Mutations in a nanobody designed against a viral metagenome protein

The target was a globin family profile domain-containing protein from a viral metagenome, possibly a single domain of it: MSETDILIEFKTSLINFFDELIDQFPNEGDLIVIRIFLKDQIPIKDIMDIFLLKINKDDQHLKKMVKERNESFFLDHNIFDSLGRDRINHFKKIWRSGNLDQEDKLVIWKWVDLFIHISDKYVKAKNP

The starting binder was a 112-residue nanobody (VHH): EVQLVESGGGLVQAGGSLRLSCVASGIDIELNVMAWYRQPPGNERDWVATIYEDQTYYADSVKGRFTVSRDNAKNTLYLQMNSLEPEDTATYYCWDFLHNIWGQGTLVTVSS

Folding the sequences together gives this model.
């Protein structure tokens, strides 16, 4: 796959993830705004570059914590904090509120696994 | 520098109407995602409405009663609030997503 095809996959996957969140939390307007932003207002290469910075920080510490499903670390250092610090605090409240059961949380972890996988493909395509 | 200034808040009886304004400087609201949020006394900010291009989105609690709009020539965002209820009492904020900039807020009090 070309770099462009992989970036399209990343963008599509992010939009699908936020569409599922919006479906479950239709009154969380921040999710709608983020979806619009990702679709139409920021180059997806910039989002990928920020994502790669975060997962490779500290000898890939975030990547290891995601593999271990470390909630505390993920909530404090998650991949979405580039969208604004106020958004991290709001996500933490949703996650801890009891509105997400264990299966919902597992689905979110699997989405994060997918984003990491796509980012690995992107790095390989840049350095063949 | 981006600046957002809300106005139009006040005291209104239940069933009444108000129109809020948010004048923007330093950005072009036509090109941006703009939103209204509100903070009821002693509570956290809740989303009210979002506008982007010709698309509008509303929280369930205000759908059918509130209308978000803009006047691009005046660089001004509006929130038309009809059939106001005491539960609509809050400080209302406009918000620019791209710069993460909030206005100072305008207080709306709805008496029963």
């Amino acid at each position: 796959m070309s770099e462009t095809d992989i970036l399209i996959e990343f963008k599509t996957s992010l939009i699908n993830f936020f569409d599922e969140l919006i479906d479950q939390f239709p009154n969380e307007g921040d999710l709608i705004v983020i979806r619009i932003f990702l679709k139409d207002q920021i180059p997806i290469k910039d989002i990928m570059d920020i994502f790669l910075l975060k997962i490779n920080k500290d000898d890939q510490h975030l990547k290891k914590m995601v593999k271990e499903r470390n909630e505390s670390f993920f909530l404090d250092h998650n991949i979405f904090d580039s969208l604004g610090r106020d958004r991290i605090n709001h996500f933490k409240k949703i996650w801890r509120s009891g509105n997400l059961d264990q299966e919902d949380k597992l689905v979110i972890w699997k989405w994060v696994d997918l984003f990491i996988h796509i980012s690995d493909k992107y790095v390989k395509a840049k350095n063949p | 520098e981006v600046q957002l200034v809300e106005s139009g808040g006040g005291l209104v009886q239940a069933g009444g109407s108000l129109r809020l304004s948010c004048v923007a400087s330093g950005i072009d609201i036509e090109l941006n995602v703009m939103a209204w949020y509100r903070q009821p006394p002693g509570n956290e900010r809740d989303w009210v409405a979002t506008i982007y291009e010709d698309q509008t989105y509303y929280a369930d609690s205000v759908k059918g009663r509130f209308t978000v709009s803009r006047d691009n020539a005046k660089n001004t965002l509006y929130l038309q609030m009809n059939s106001l209820e005491p539960e609509d009492t809050a400080t209302y904020y406009c918000w620019d997503f791209l710069h993460n900039i909030w206005g100072q807020g305008t207080l709306v009090t709805v008496s029963s």

Residues are numbered sequentially along each chain, without an antibody numbering scheme. The site on the target comprised helical residues G29, D30, I32, V33, I34, I36, F37, D40, Q41, L83 and K93, and loop residues P26, N27, R85, D86 and R87. Every structure and binding outcome here was computed, and none was measured.

Each mutant was built on the current lead, the best design up to that point, and compared with it. Its mutations were carried forward only if it became the lead.

Mutant 1. The mutations were Y to L at position 57 (CDR2) and N to R at position 100 (CDR3). The starting design had no reliable pose, so neither original residue had known contacts. With the start as the baseline, the pair lowered predicted affinity. The mutant could not be placed confidently either, leaving no structural explanation.

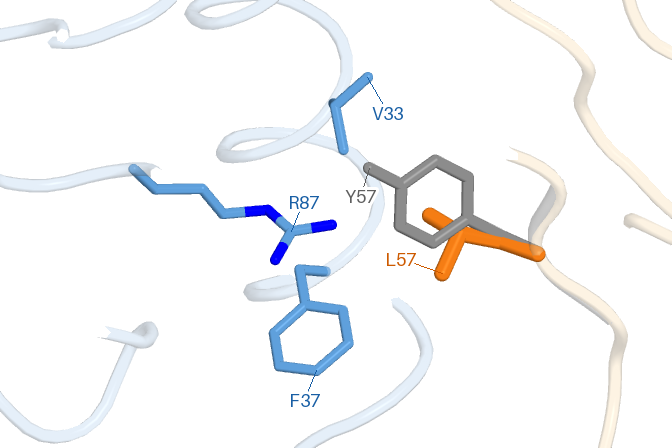
Y57L near target V33, F37 and R87, with the old binder laid onto the new pose, the old side chain gray, the new one orange and target residues blue. Throughout, dashed lines are the polar contacts of just the one model drawn; some don't hold up in repeat predictions, and the text doesn't count them.

Mutant 2. The mutation was V to I at position 33 (CDR1), whose contacts were likewise unknown. Where it was made, predicted affinity climbed sharply, and this mutant became the current lead. A confident pose appeared, with binder I33 against target V33, I36, F37 and Q41. The extra carbon probably let it fill this largely hydrophobic patch.

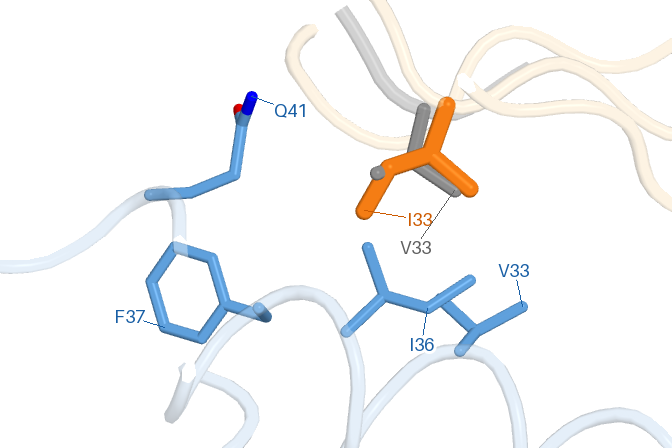
Binder V33I with target V33, I36, F37 and Q41.

Mutant 3. The mutation was F to Y at position 97 (CDR3). F97 had rested against target V33, F37, R87 and I88, with a backbone hydrogen bond to R87. For this mutant, predicted affinity declined. Y97 kept target V33 and F37 and bonded to the L83 backbone, but left R87 and I88. Hydrogen bonds from binder L31, D60 and L98 to target Q41, N27 and R87, respectively, also disappeared. On this lead, accommodating the hydroxyl apparently cost more than it returned.

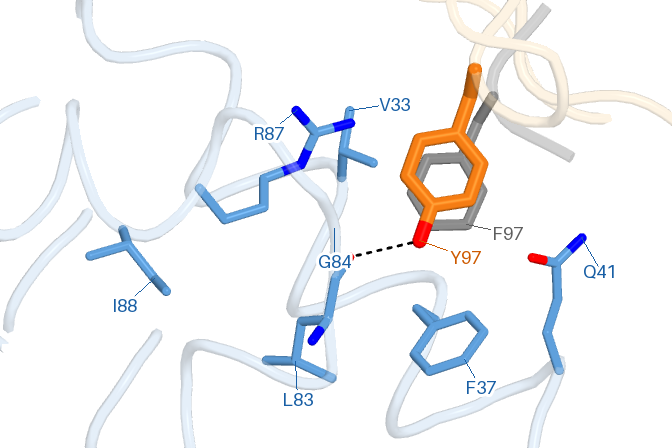
F97Y with target V33, F37, Q41, L83, G84, R87 and I88.

Mutant 4. The mutations were F to D at position 97 and L to T at position 98 (CDR3). F97 had covered target V33, F37, R87 and I88, and both residues had made backbone hydrogen bonds to R87. Against the current lead, the pair greatly lowered predicted affinity. No reliable pose remained. Burying a carboxylate against hydrophobic side chains was a plausible cause, though neither mutation was tested alone.

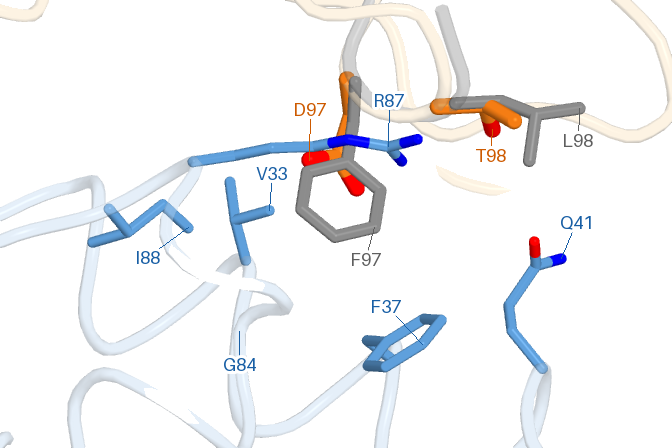
F97D and L98T laid onto the earlier pose, near target V33, F37, Q41, R87 and I88.

Mutant 5. The mutations were D to T at position 28 (CDR1) and F to Y at position 97. D28 had made no consistent contact, while F97 had touched target V33, F37, R87 and I88. Where both were made, modelled affinity slipped. T28 made no lasting contact either. Y97 lay against target V33, F37 and R85 and bonded to the L83 backbone. Binder L98 moved its backbone bond from target R87 to R85, N100 left R87, and L31 lost its bond to Q41. The resemblance to mutant 3 pointed to the tyrosine.

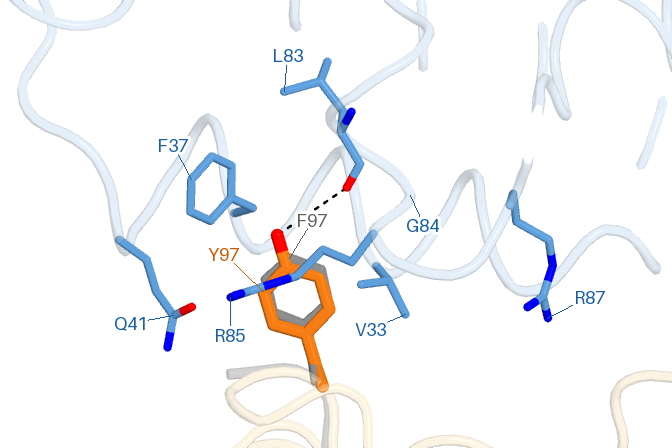
F97Y with target V33, F37, Q41, L83, R85 and R87.

Mutant 6. The mutations were I to L at position 33 and Y to F at position 57. I33 had sat against target V33, I36, F37 and Q41, and Y57 against I32 and I36. For this mutant, predicted affinity declined steeply. The pose became uncertain. Either leucine's different branching or the missing hydroxyl could have been responsible.

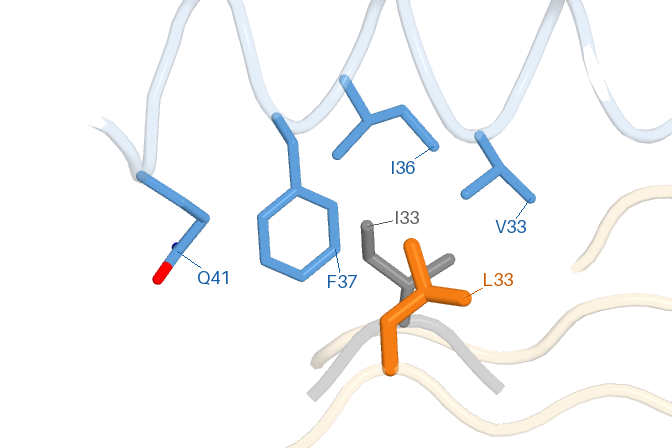
I33L with target V33, I36, F37 and Q41.

Mutant 7. The mutation was Y to M at position 52 (CDR2), where the ring had lain against target I36 and D40. With the current lead as the baseline, it greatly lowered computed affinity. The binder could no longer be placed reliably. Flexible methionine was probably a poor substitute for a rigid, flat ring on the helix surface.

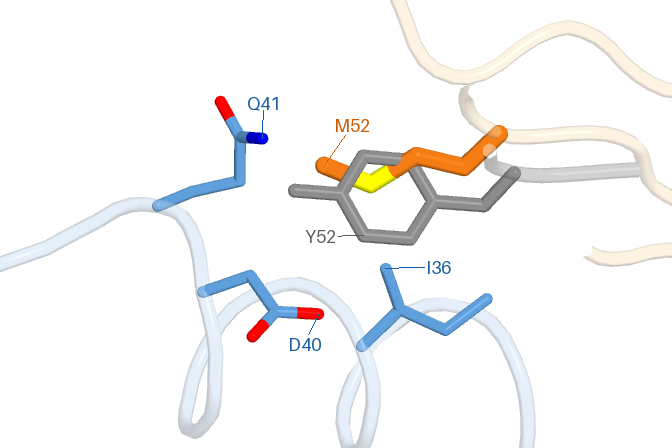
Y52M with target I36, D40 and Q41.

Mutant 8. The mutations were Y to S at position 52 and F to V at position 97. Y52 had touched target I36 and D40, and F97 had touched V33, F37, R87 and I88. Where both were made, predicted affinity fell sharply. No dependable pose emerged. Shrinking both aromatic side chains presumably removed too much packing surface, though their shares could not be separated.

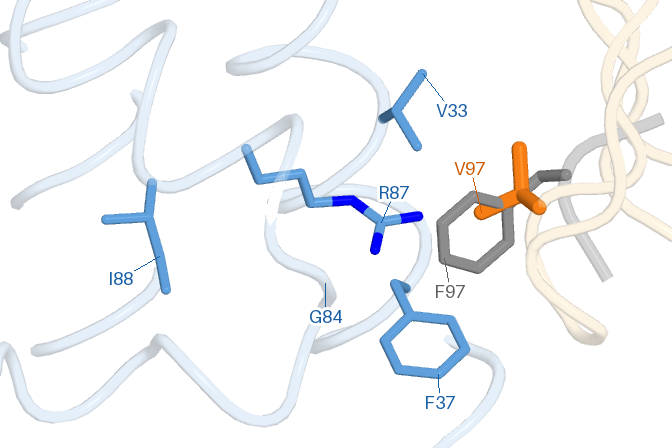
F97V with target V33, F37, G84, R87 and I88.

Mutant 9. The mutation was I to L at position 33 alone, at the contact with target V33, I36, F37 and Q41. For this mutant, expected affinity declined steeply. The pose was lost, so leucine sufficed to account for mutant 6, leaving the effect of F57 unknown. Leucine matches isoleucine in size but branches one carbon farther out, which suggested that shape mattered here.

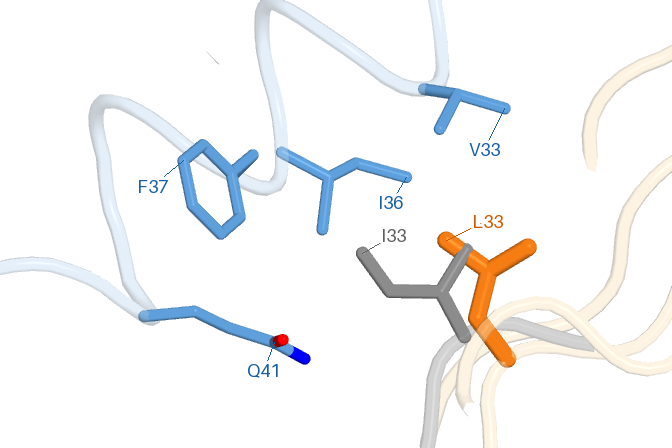
I33L with target V33, I36, F37 and Q41.

Mutant 10. The mutation was Y to G at position 52, removing the side chain that had met target I36 and D40. Relative to the current lead, it greatly lowered predicted affinity. There was no trustworthy pose. Glycine offered nothing to pack against the helix and may also have loosened CDR2.

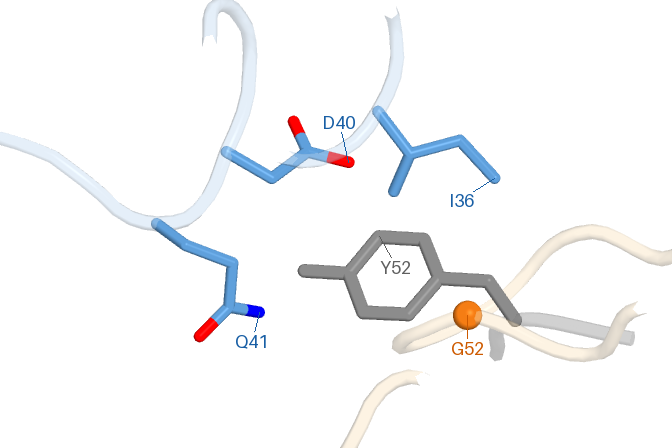
Y52G with target I36, D40 and Q41.

Mutant 11. The mutations were L to N at position 31 (CDR1) and L to N at position 98. The leucines had made only backbone hydrogen bonds, to target Q41 and R87 respectively. Where both were made, predicted affinity climbed, and this mutant became the current lead. Those bonds persisted, N98 added a hydrogen bond to target Q41, and binder W95 gained contact with target I88. Pairing an amide with glutamine plausibly helped, but neither asparagine was tested alone.

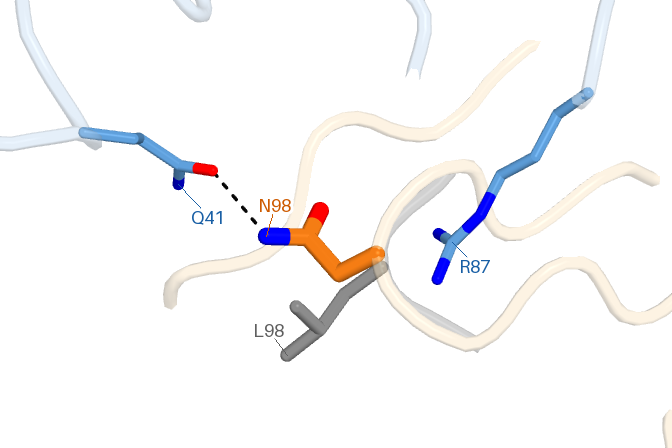
L98N with target Q41 and R87.

Mutant 12. The mutation was I to H at position 33, which had packed against target V33, I36, F37 and Q41. For this mutant, modelled affinity declined steeply. The model no longer settled on a pose. A flat, polar imidazole probably suited neither the shape nor the greasy character of the patch.

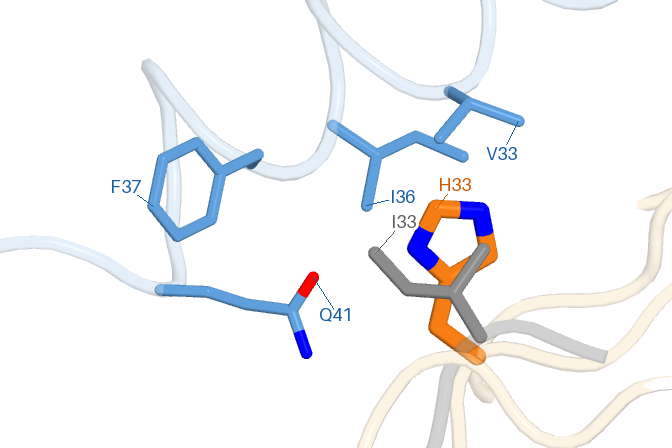
I33H with target V33, I36, F37 and Q41.

Mutant 13. The mutations were Y to A at position 52 and N to V at position 100. In the current lead, Y52 had touched target I36, D40 and Q41, and N100 had touched R87. Against that baseline, the pair greatly lowered predicted affinity. The pose was unresolved. Given mutants 7 and 10, losing the ring was the likelier cause.

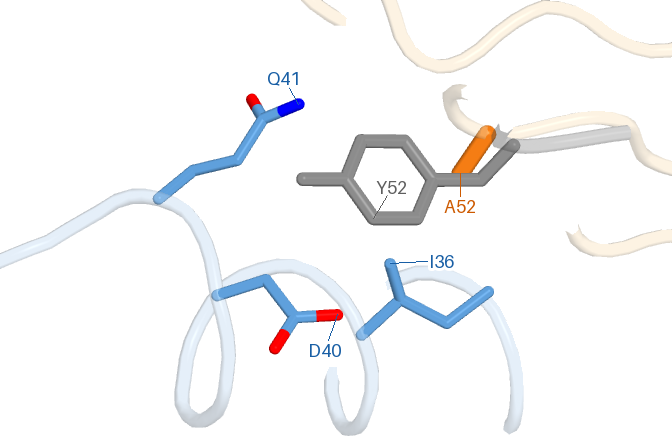
Y52A with target I36, D40 and Q41.

Mutant 14. The mutation was I back to V at position 33, at the contact with target V33, I36, F37 and Q41. Where it was made, computed affinity slipped. A pose survived, but the valine reached only target V33 and I36, and binder Y52 traded packing against target Q41 for a hydrogen bond to it. Valine seemed too short to span the patch.

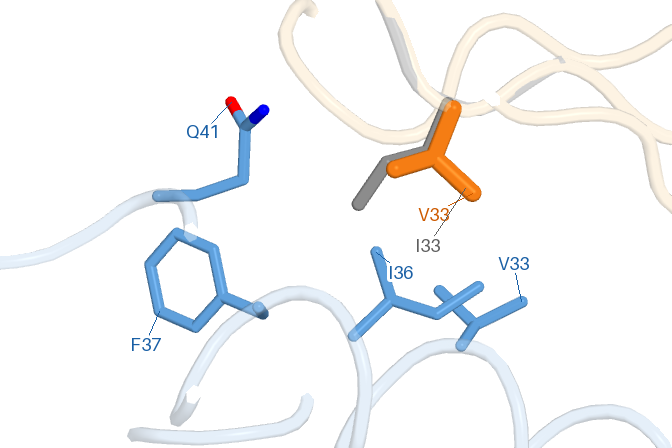
Binder I33V with target V33, I36, F37 and Q41.

Mutant 15. The mutations were I to Y at position 33 and F to L at position 97. Both old residues had touched target V33 and F37, with I33 also reaching I36 and Q41, and F97 reaching R87 and I88. For this mutant, predicted affinity declined steeply. No confident placement remained. Tyrosine may have crowded the patch while leucine underfilled the neighboring space, but neither effect was isolated.

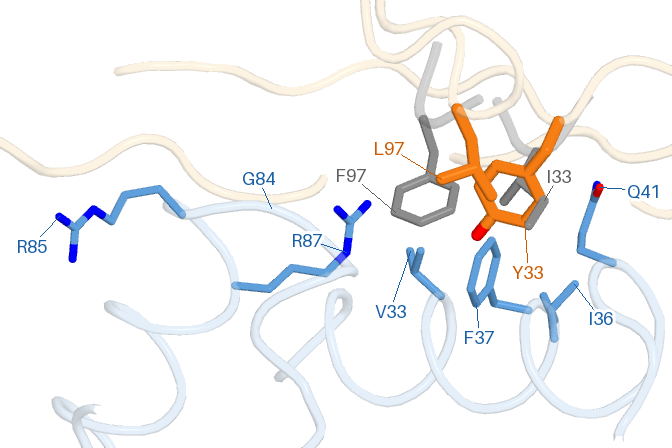
I33Y and F97L with target V33, I36, F37, Q41, R85 and R87.

Mutant 16. The mutations were F to Y at position 97 and H to L at position 99 (CDR3). F97 had contacted target V33, F37, R87 and I88, while H99 had only grazed R87. With the current lead as the baseline, the pair left predicted affinity about level, and the lead was retained. L99 made no persistent contact. Y97 packed against target V33, F37 and R85, bonded to the L83 backbone, and bonded through its own backbone to R85. Binder W95 and N100 moved to target R85 from I88 and R87, and binder Y37 met R87, while N98 lost its bond to R87. Gains and losses apparently balanced.

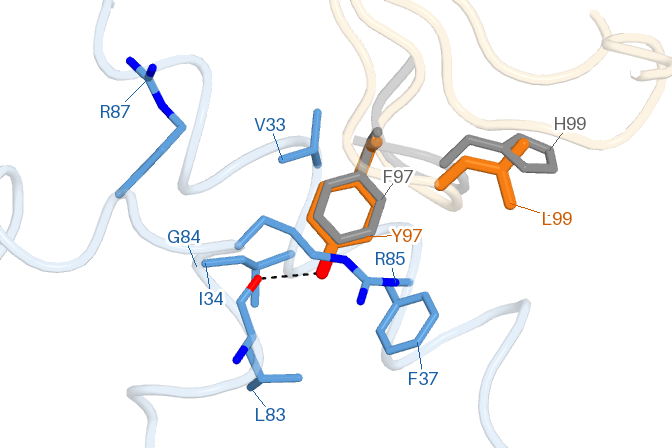
F97Y and H99L with target V33, I34, F37, L83, R85 and R87.

Mutant 17. The mutations were E to K at position 53 (CDR2) and F to Y at position 97. E53 had made no consistent contact, and F97 had touched target V33, F37, R87 and I88. Where both were made, predicted affinity climbed, and this mutant became the current lead. Y97 made the same bonds and packing as in mutant 16 and also packed against target L83. Binder W95 left target I88 for R85 and R87, N100 moved from R87 to R85, and N98 lost its bond to R87. K53 had no steady partner, so contacts did not explain any part it played. The closer fit of Y97 may have helped, but its mixed history suggested dependence on the rest of the sequence.

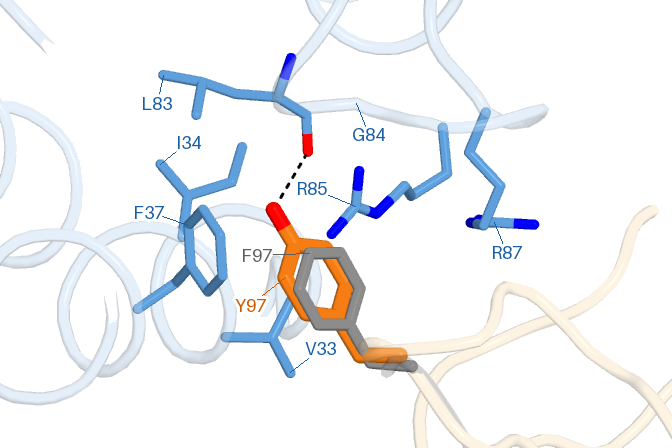
F97Y with target V33, I34, F37, L83, R85 and R87.

Mutant 18. The mutation was I to V at position 33, where isoleucine had still met target V33, I36, F37 and Q41. For this mutant, expected affinity declined. Valine again missed target F37 and Q41. Binder W95 returned from target R85 and R87 to I88, while Y97 exchanged its bond to the L83 backbone for one to the G84 backbone and gained a backbone bond to R87. Underfilling the patch apparently also shifted CDR3.

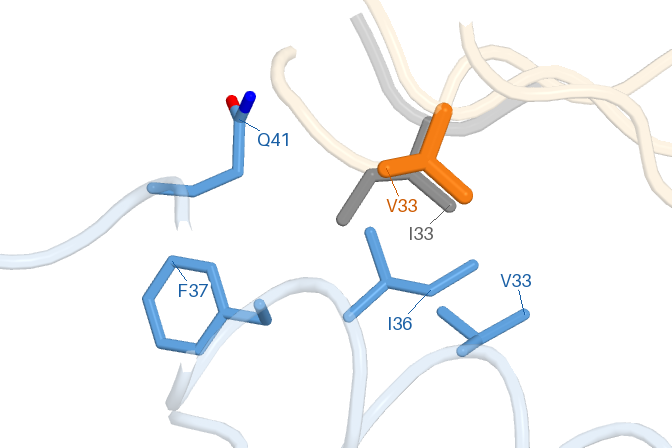
Binder I33V with target V33, I36, F37 and Q41.

Mutant 19. The mutations were T to M at position 50 (CDR2) and Y to I at position 57. T50 had brushed target V33 and I36, and Y57 had rested on I32 and I36. Against the current lead, the pair greatly lowered predicted affinity. The pose became unreliable. Methionine may have crowded the helix, or isoleucine may have covered less of it than the ring had.

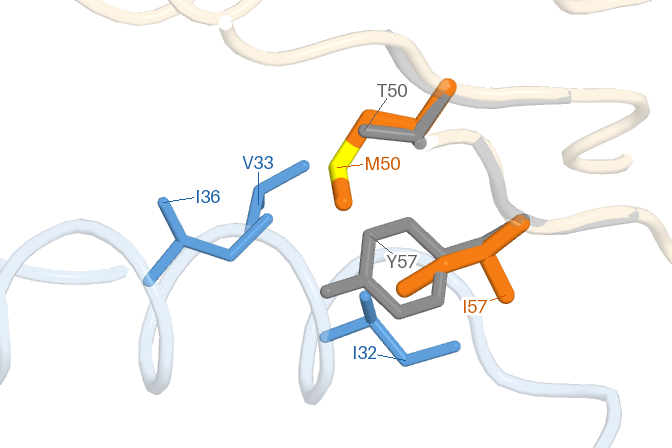
Y57I and T50M laid onto the earlier pose, near target I32, V33 and I36.

The best design overall was mutant 17, which carried N31, I33, K53, Y97 and N98. It had a confident modelled interface and far higher predicted affinity than the start. Its sequence was: EVQLVESGGGLVQAGGSLRLSCVASGIDIENNIMAWYRQPPGNERDWVATIYKDQTYYADSVKGRFTVSRDNAKNTLYLQMNSLEPEDTATYYCWDYNHNIWGQGTLVTVSS

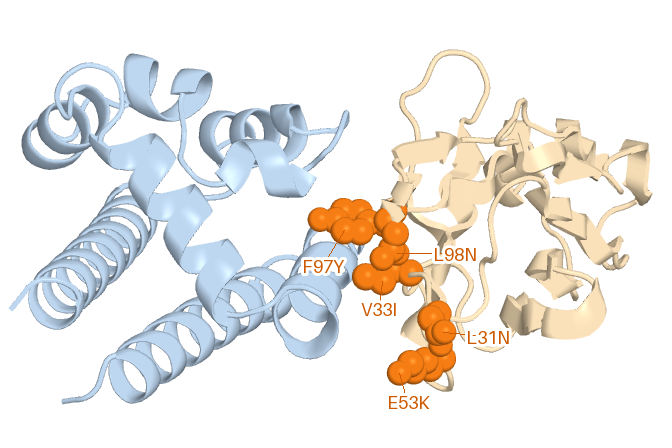
The final complex, with the target pale blue, the binder pale orange and side chains that differ from the start as orange spheres.

The predictions favored close coverage of the hydrophobic helix face formed by target I32, V33, I36 and F37. Binder position 33 called for isoleucine: valine appeared too short, and leucine or histidine lost the pose. Position 52 favored its tyrosine, against target I36, D40 and Q41. Y57 covered target I32 and I36, although it was never changed alone. Position 97 favored an aromatic ring between the helix and the L83 to R87 stretch, with tyrosine coming out ahead only alongside N31, K53 and N98.

Around that core, the predictions favored polar partners, with binder N98 and the backbone of N31 bonding to target Q41, while binder W95 and N100 lay against target R85. The framework also took part, though it was never varied. Binder Y37 bonded to target D30, D60 to N27 and W102 to D86, while E44 formed a salt bridge with K93 and W47 packed against N27, G29 and I32. The changes to avoid, by these predictions, were any departure from isoleucine at position 33 and loss of the ring at 52, 57 or 97, with the evidence at 57 and 97 coming only from paired mutations.